Improving a minibinder against a Helicobacter Spx/MgsR family protein

The target is an Spx/MgsR family RNA polymerase-binding regulatory protein from Helicobacter.

Target sequence: MIKIYGIKNCNSMKKAFVFLDNLGIKYEFVDFKKCVISKEFVEKIINLRSIESVVNTKGTTFRKLKDFGLFGDLSGVNAEIIASNPALIKRPLIVKFSKDCNLDSIESVFIGLNEMEKLKA

Starting minibinder: SDERVDKVIRLYREFENGGALDIEAYEALSREERRLFLRLVIDGQERKLARARRQPSSAARDAEIERAERIRDNAKKRYDAL

Backbone model:
């Protein structure tokens, strides 16, 4: 099972949907605007990849939170901040599950359009 | 109204308990709601600072003070700009 996470109307997500459709890959879209993302999910993704891979430091959400004083730089960003502000997550976030869509079944994580080529068999 | 106050209190408790803030929820607040929220943040950080400054120096205490000062100072700027 493949889940793709992001915000429905952004250009990166539109390209991601076209890419998956052209490969005939079945997927479920999870909209950050409609779904709650748990701290535990975010922690798992960070542990499998890295904080640097997950967090979009060039976006307005990062700047707004930094300006609010929640952190001084990326080292101060944690899973609680990310779960409260999923727009911080680089899009698309693609998670491949080996069976049930639980945290223990995450097989691989792909982040950004540039990593989607890795989905090719 | 009571509903507006309840909304602000819920957002503040999320911030207080987790140290995180849903920035879109904050930006959806009216000017009056932001004034109340920011006042709660400023007062809360002042209490944190008073407590932390009574403790012996440590890296953890110093980091707590720095963070609380940063949040308080930025909240004051936002409050003054409303």
């Amino acid at each position: 099972m493949i889940k793709i996470y992001g915000i429905k109307n952004c250009n990166s997500m539109k390209k991601a949907f076209v890419f998956l459709d052209n490969l005939g890959i079945k997927y479920e879209f999870v909209d950050f605007k409609k779904c709650v993302i748990s701290k535990e999910f975010v922690e798992k993704i960070i542990n499998l990849r890295s904080i640097e891979s997950v967090v979009n430091t060039k976006g307005t959400t990062f700047r707004k939170l930094k300006d609010f004083g929640l952190f001084g730089d990326l080292s101060g960003v944690n899973a609680e901040i990310i779960a409260s502000n999923p727009a911080l997550i680089k899009r698309p976030l693609i998670v491949k599950f080996s069976k049930d869509c639980n945290l223990d079944s995450i097989e691989s994580v792909f982040i950004g359009l540039n990593e989607m080529e890795k989905l090719k068999a | 109204s009571d509903e507006r106050v309840d909304k602000v209190i819920r957002l503040y408790r999320e911030f207080e308990n987790g140290g995180a803030l849903d920035i879109e929820a904050y930006e959806a607040l009216s000017r009056e709601e932001r004034r109340l929220f920011l006042r709660l943040v400023i007062d809360g950080q002042e209490r944190k600072l008073a407590r932390a400054r009574r403790q012996p120096s440590s890296a953890a205490r110093d980091a707590e003070i720095e963070r609380a000062e940063r949040i308080r100072d930025n909240a004051k700027k936002r409050y003054d700009a409303l």

All structures and outcomes here come from computation, and none has been measured in an experiment.

Round 1 makes A20V, D22R, E27M and R70Q, and scores far below the starting design, which serves as the reference. In the loop after the binder's first helix, Val20 and Arg22 gain packing against target Ser84. However, Met27 in helix 2 gives up the salt bridge to target Lys64. Gln70 in helix 4 loses the arginine's hydrogen bond to the backbone of target Gly69, along with its packing there and on Phe71. These losses probably outweigh the gains.

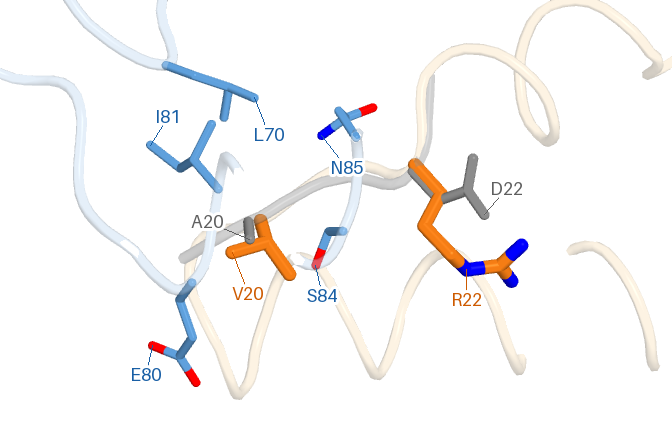
A20V and D22R near target Glu80, Ile81, Ser84 and Asn85, with old side chains in gray, new ones in orange and target residues in blue. These views use one predicted model apiece and draw its polar contacts as dashes; the text goes by what most predictions agree on, which may be fewer bonds.

Round 2 combines E14Q, F15R, G19D and I71V. The variant is much less likely to bind, by the model, and has no reliable bound structure. In the reference, binder Glu14 makes no lasting contact, Phe15 and Gly19 only graze target Leu70, and Ile71 rests on target Gly69. Placing charges beside a hydrophobic leucine may be costly, but such light contacts leave the cause uncertain.

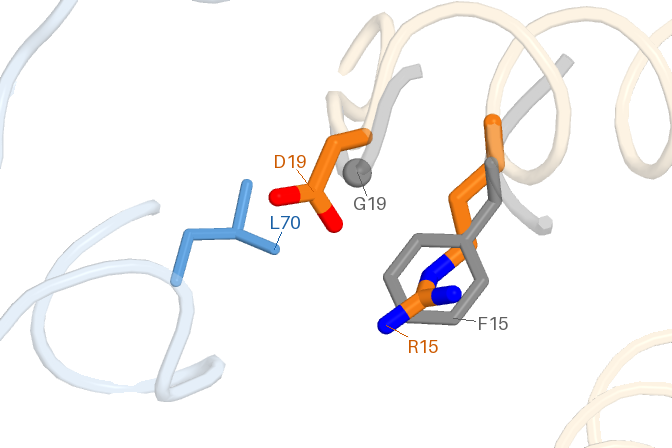
G19D and F15R beside target Leu70.

Round 3, with F15I, A20I, E24K and R70K, underperforms badly in silico, again without a dependable complex. Binder Glu24 in helix 2 normally pairs with target Lys33, so a lysine here could turn attraction into repulsion. The variant also crowds a larger side chain into binder position 20, which faces target Glu80 and Ile81, and removes the hydrogen-bonding Arg70.

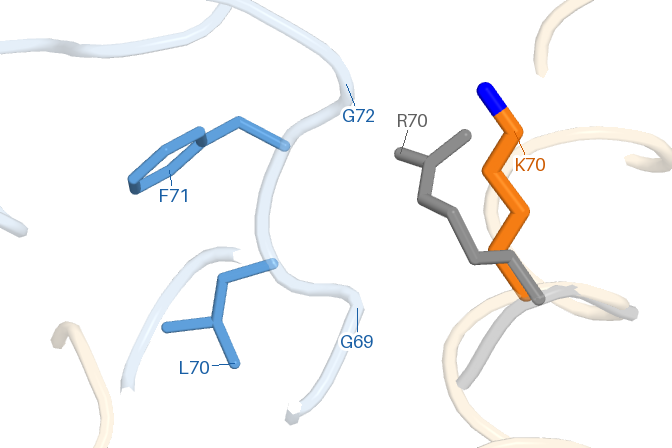
R70K laid onto the earlier design's pose, near target Gly69, Leu70, Phe71 and Gly72.

In round 4, E14R, L21F, R70I and N74V give a design predicted to bind far worse, which the model cannot place with confidence. In helix 4 of the reference, Arg70 and Asn74 hydrogen bond to the backbone of target Gly69 and Asp67, respectively. Isoleucine and valine side chains cannot do this. Phenylalanine may also fit poorly where the binder's Leu21 lies against target Phe68.

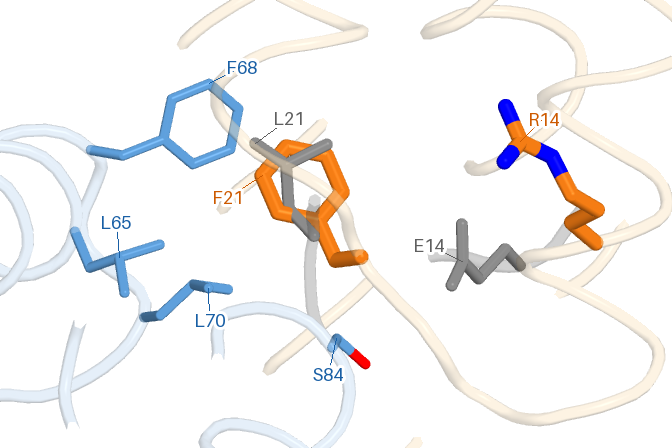
L21F and E14R, shown with target Leu65, Phe68, Leu70 and Ser84.

Round 5 changes the binder loop with L21Y and D22T, and the result is expected to be a much weaker binder. Tyr21 keeps the leucine's packing on target Phe68 and its backbone hydrogen bond to target Asn85, and also reaches target Leu70. Thr22 bonds to the backbone of target Ser84, which the aspartate only brushed. These added contacts do not explain the drop.

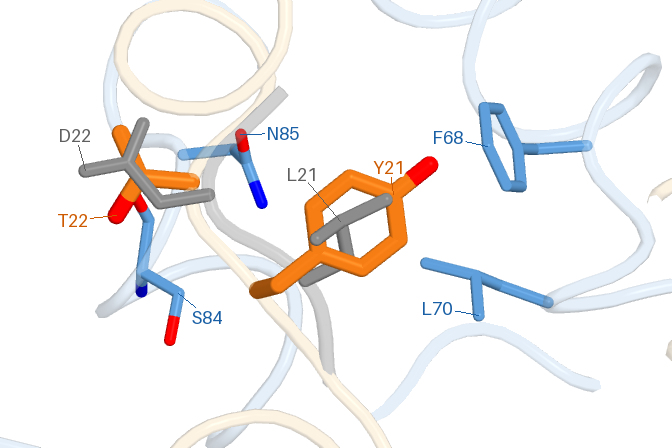
L21Y and D22T with target Phe68, Leu70, Ser84 and Asn85.

Round 6 tries G19E and I71L, and scores about level with the reference. Binder Glu19 only skims target Leu70, much as the glycine did. Binder Leu71 keeps the contact with target Gly69 and extends to Leu70. Exchanging similar hydrophobic side chains appears tolerable here, but the starting design remains the reference.

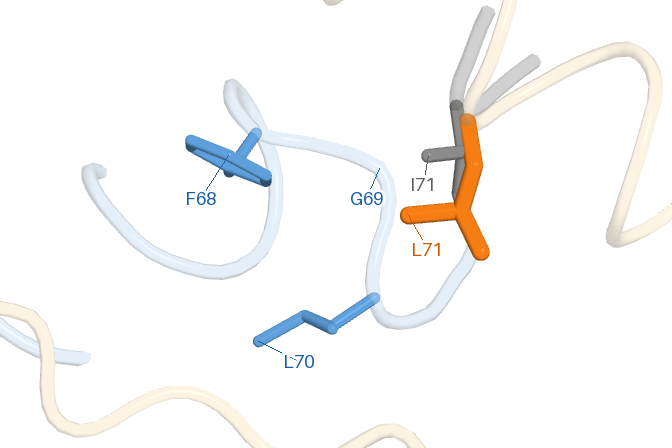
I71L next to target Phe68, Gly69 and Leu70.

Round 7 introduces V5A, S30D, R67Q and N74S, and outperforms the reference in silico. Binder positions 5 and 30 make no lasting target contact before or after. In helix 4, Gln67 hydrogen bonds to the backbone of target Leu70, which the arginine hardly reached. Ser74 keeps the asparagine's bond to the backbone of target Asp67 and its packing on Phe68, and adds a bond to the Phe68 backbone. Binder Leu38 in helix 3 also settles against that phenylalanine. Neutral polar side chains plausibly suit this exposed stretch of target backbone, though no change is tested alone. All four carry forward into the new reference.

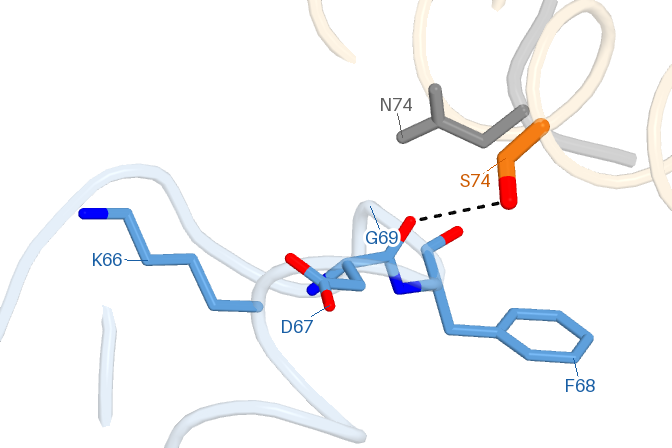
N74S beside target Lys66, Asp67, Phe68 and Gly69.

With I23L and R78P, round 8 scores far below the new reference. At the start of binder helix 2, Leu23 retains the isoleucine's contacts with target Lys64, Leu65 and Asn85, and adds Thr61. In helix 4, Pro78 loses the arginine's packing on target Phe68, and Ser74 loses its bond to that residue's backbone. Proline disrupts helical hydrogen bonding, making it the likelier cause.

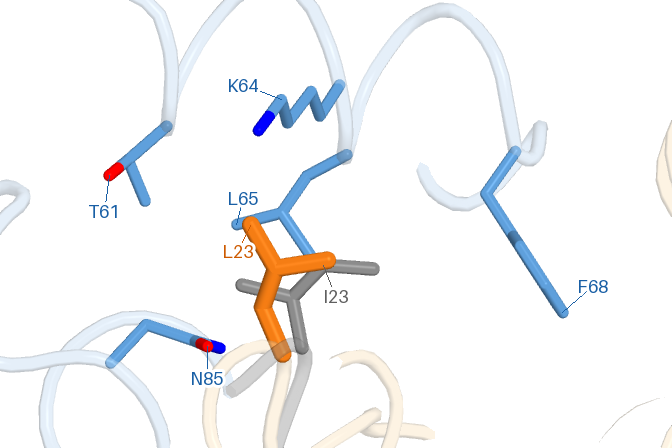
I23L among target Thr61, Lys64, Leu65, Phe68 and Asn85.

Round 9 applies L21A, E66A, R70K and S74R. This design is predicted to bind far worse, and no trustworthy complex emerges. Alanine removes most of the binder Leu21 side chain that covered target Phe68 and Leu70, while arginine may be too large for the spot where Ser74 meets the target backbone. Binder Arg70 is replaced as well, whereas Glu66 in the same helix had no lasting contact to lose.

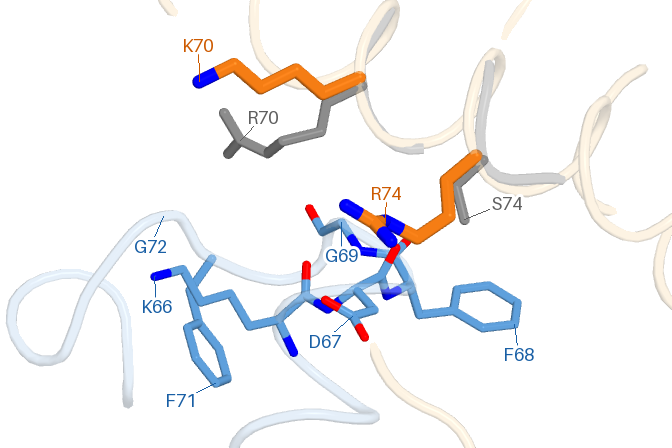
S74R and R70K laid onto the earlier design's pose, near target Asp67, Phe68, Gly69 and Phe71.

Round 10 brings together E24N, E27R, F37L and L38A, and is much less likely to bind, by the model, which finds no convincing placement. Both glutamates of binder helix 2 disappear, removing the salt-bridge partners of target Lys33 and Lys64, and Arg27 may repel the latter. In binder helix 3, Phe37 and Leu38 become smaller, which probably thins the cover over target Phe68.

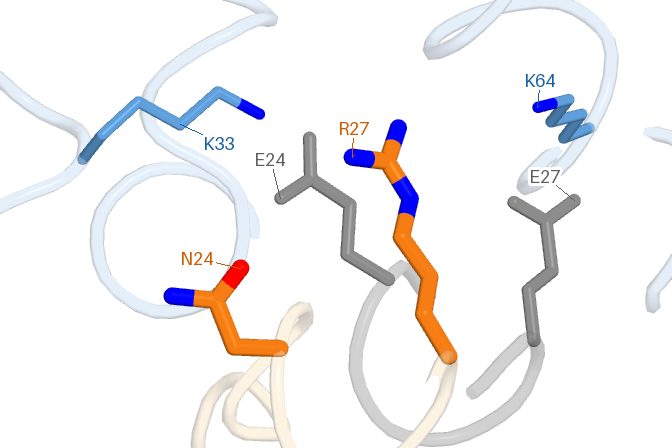
E27R and E24N laid onto the earlier design's pose, with target Lys33 and Lys64.

The pair E27A and R70I in round 11 underperforms by a wide margin in silico and leaves the binding mode unresolved. Alanine cannot form binder Glu27's salt bridge to target Lys64, and isoleucine cannot supply Arg70's hydrogen bond to target Gly69. The result suggests that at least one of these polar anchors matters greatly.

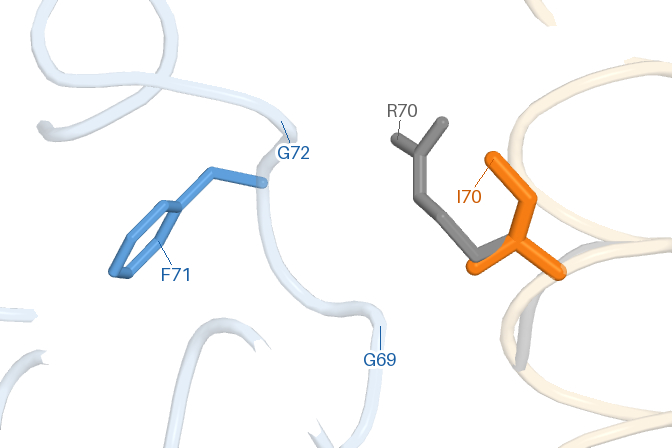
R70I laid onto the earlier design's pose, near target Gly69, Phe71 and Gly72.

Round 12 puts A20H and D22Y into the binder loop, giving what is expected to be a far weaker binder. His20 keeps the alanine's packing on target Glu80 and Ile81, hydrogen bonds to Glu80 and reaches Ser84. Tyr22, like the aspartate, only grazes target Ser84 and Asn85. The contacts offer no explanation, although the loop may prefer its smaller original residues.

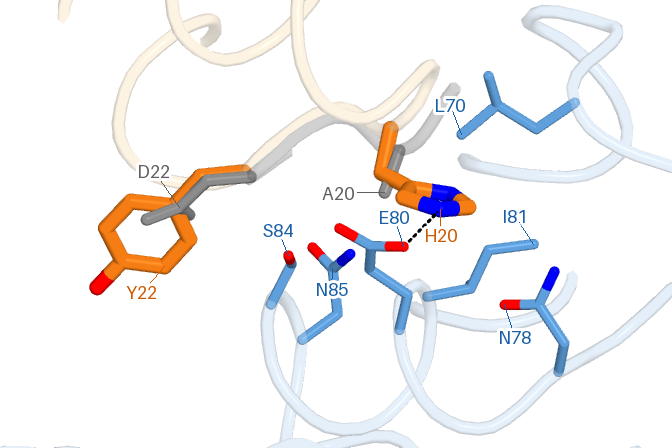
A20H and D22Y near target Glu80, Ile81, Ser84 and Asn85.

In round 13, L21F, D22P, Q45R and R70K score far below the reference. Binder Phe21 packs on target Leu65 in place of Phe68, and neighboring Ala20 comes away from target Glu80 and Ile81. Binder Pro22 stays peripheral and Arg45 in helix 3 makes no lasting contact. Lys70 loses the arginine's hold on the target altogether, so both the loop and helix 4 seem less well seated.

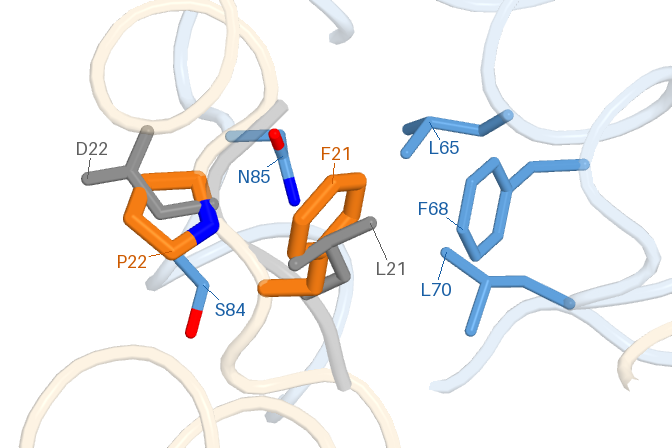
L21F and D22P with target Leu65, Phe68, Leu70, Ser84 and Asn85.

Round 14 makes G18T and E66A, and the design is predicted to bind better. At the end of binder helix 1, Thr18 packs against target Glu80, which glycine, lacking a side chain, scarcely touched. Ala66 makes no lasting target contact, though alanine may stabilize helix 4. Binder Arg70 stops packing on target Gly69 but keeps its hydrogen bond. The added packing is a plausible source of the gain, and both changes join the reference.

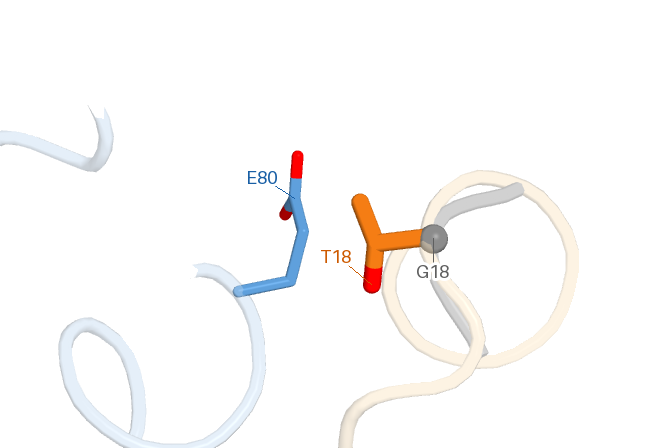
G18T beside target Glu80.

Round 15 tests F15L, L21F, D22P and Q67E. It underperforms heavily in silico, with no credible bound arrangement. Besides shrinking binder Phe15 near target Leu70, it repeats the loop changes of round 13, this time with Arg70 intact, which adds to the suspicion against them. Binder Glu67 also lacks the amide hydrogens with which glutamine could bond to the backbone of target Leu70.

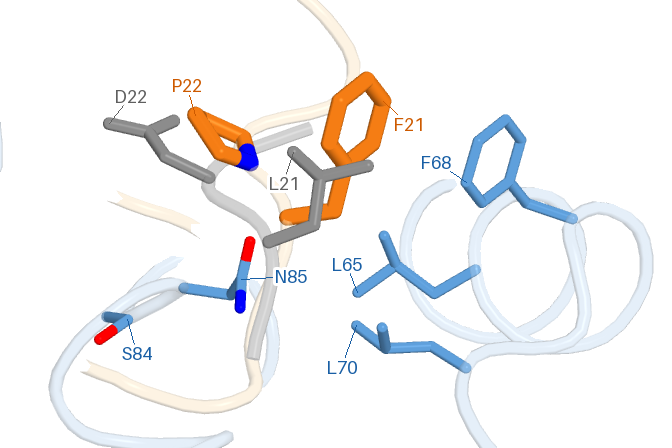
L21F and D22P, shown with target Leu65, Phe68, Leu70, Ser84 and Asn85.

Y26H and R70Y, in round 16, make the design much less likely to bind, by the model. His26 in binder helix 2 still packs on target Phe68. Tyr70 spreads across target Gly69, Leu70, Phe71 and Gly72, bonding to the backbone of Gly72 instead of Gly69. The binder shifts, however, and its Thr18 and Ala20 lose their packing on the target's Glu80 and Ile81 patch. A local gain may thus come at the expense of the overall fit.

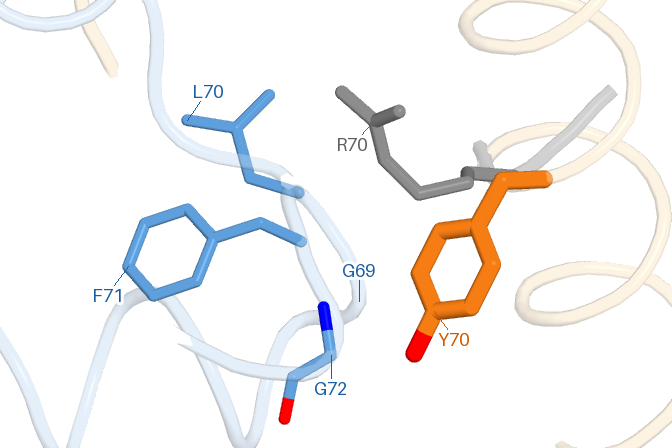
R70Y with target Gly69, Leu70, Phe71 and Gly72, with the old binder laid onto the new pose.

Round 17 carries T18F and S74T, and is expected to be a much weaker binder. Binder Phe18 packs on target Glu80 as the threonine did. Thr74 still touches target Phe68 but loses the serine's hydrogen bonds to the backbone of Asp67 and Phe68, and binder Leu38 lets go of Phe68 too. Threonine's extra methyl group may keep its hydroxyl from reaching the right position.

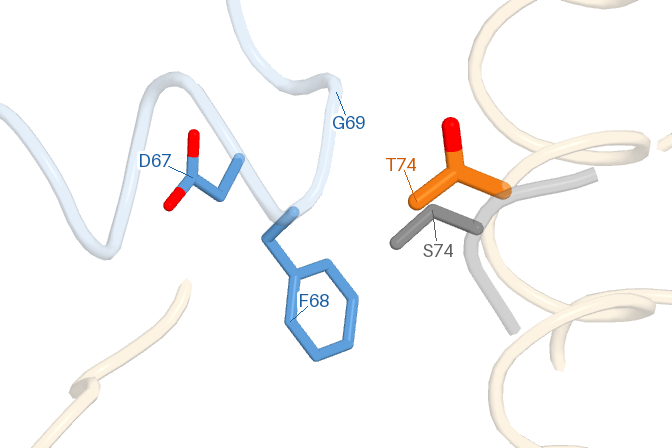
S74T beside target Asp67, Phe68 and Gly69.

Round 18 combines D22N, F37Y, R70K and I71V, and scores below the reference. Binder Asn22 gains a hydrogen bond to the backbone of target Ser84, Tyr37 stays at the fringe of target Phe68, and Val71 keeps the packing on target Gly69. Lys70 touches that glycine but does not make the arginine's hydrogen bond, a likely reason for the decline.

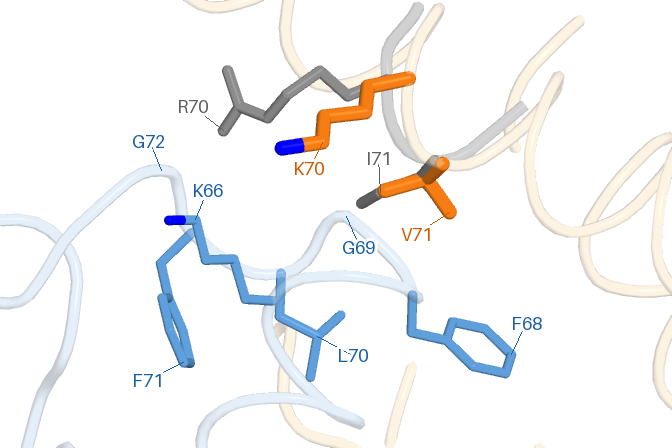
R70K and I71V near target Phe68, Gly69, Leu70 and Phe71.

The best design overall is the one from round 14, which carries V5A, G18T, S30D, E66A, R67Q and N74S. It has a confidently modelled interface and is predicted to bind better than the starting design.

Final sequence: SDERADKVIRLYREFENTGALDIEAYEALDREERRLFLRLVIDGQERKLARARRQPSSAARDAEIAQAERIRDSAKKRYDAL

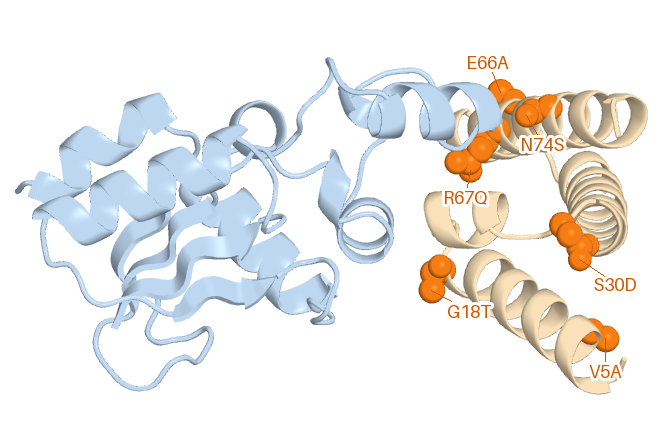
The whole final complex, with the target in pale blue, the binder in pale orange and the side chains that differ from the start as orange spheres.

The predictions favor a binder that surrounds target Phe68 with Leu21, Tyr26, Leu38 and Arg78, while Ile23 packs on target Lys64 and Leu65. The backbone of binder residues 21 and 23 hydrogen bonds to target Asn85. Acidic side chains at binder positions 24 and 27 complement target Lys33 and Lys64, and the small Thr18 and Ala20 fit the surface at target Glu80 and Ile81. Along the target backbone from Asp67 to Leu70, the preference is for well-placed hydrogen-bond donors, namely binder Gln67, Arg70 and Ser74, with isoleucine or leucine at position 71 for packing.

Because the changes come in groups, the warnings are inferences. The predictions disfavor removing or reversing the binder's acidic charges in helix 2, replacing Arg70 even with lysine, enlarging Ser74, or putting proline at position 78. They also disfavor remodelling binder loop positions 20 to 22, where every variant tried scores lower, even those that gain contacts.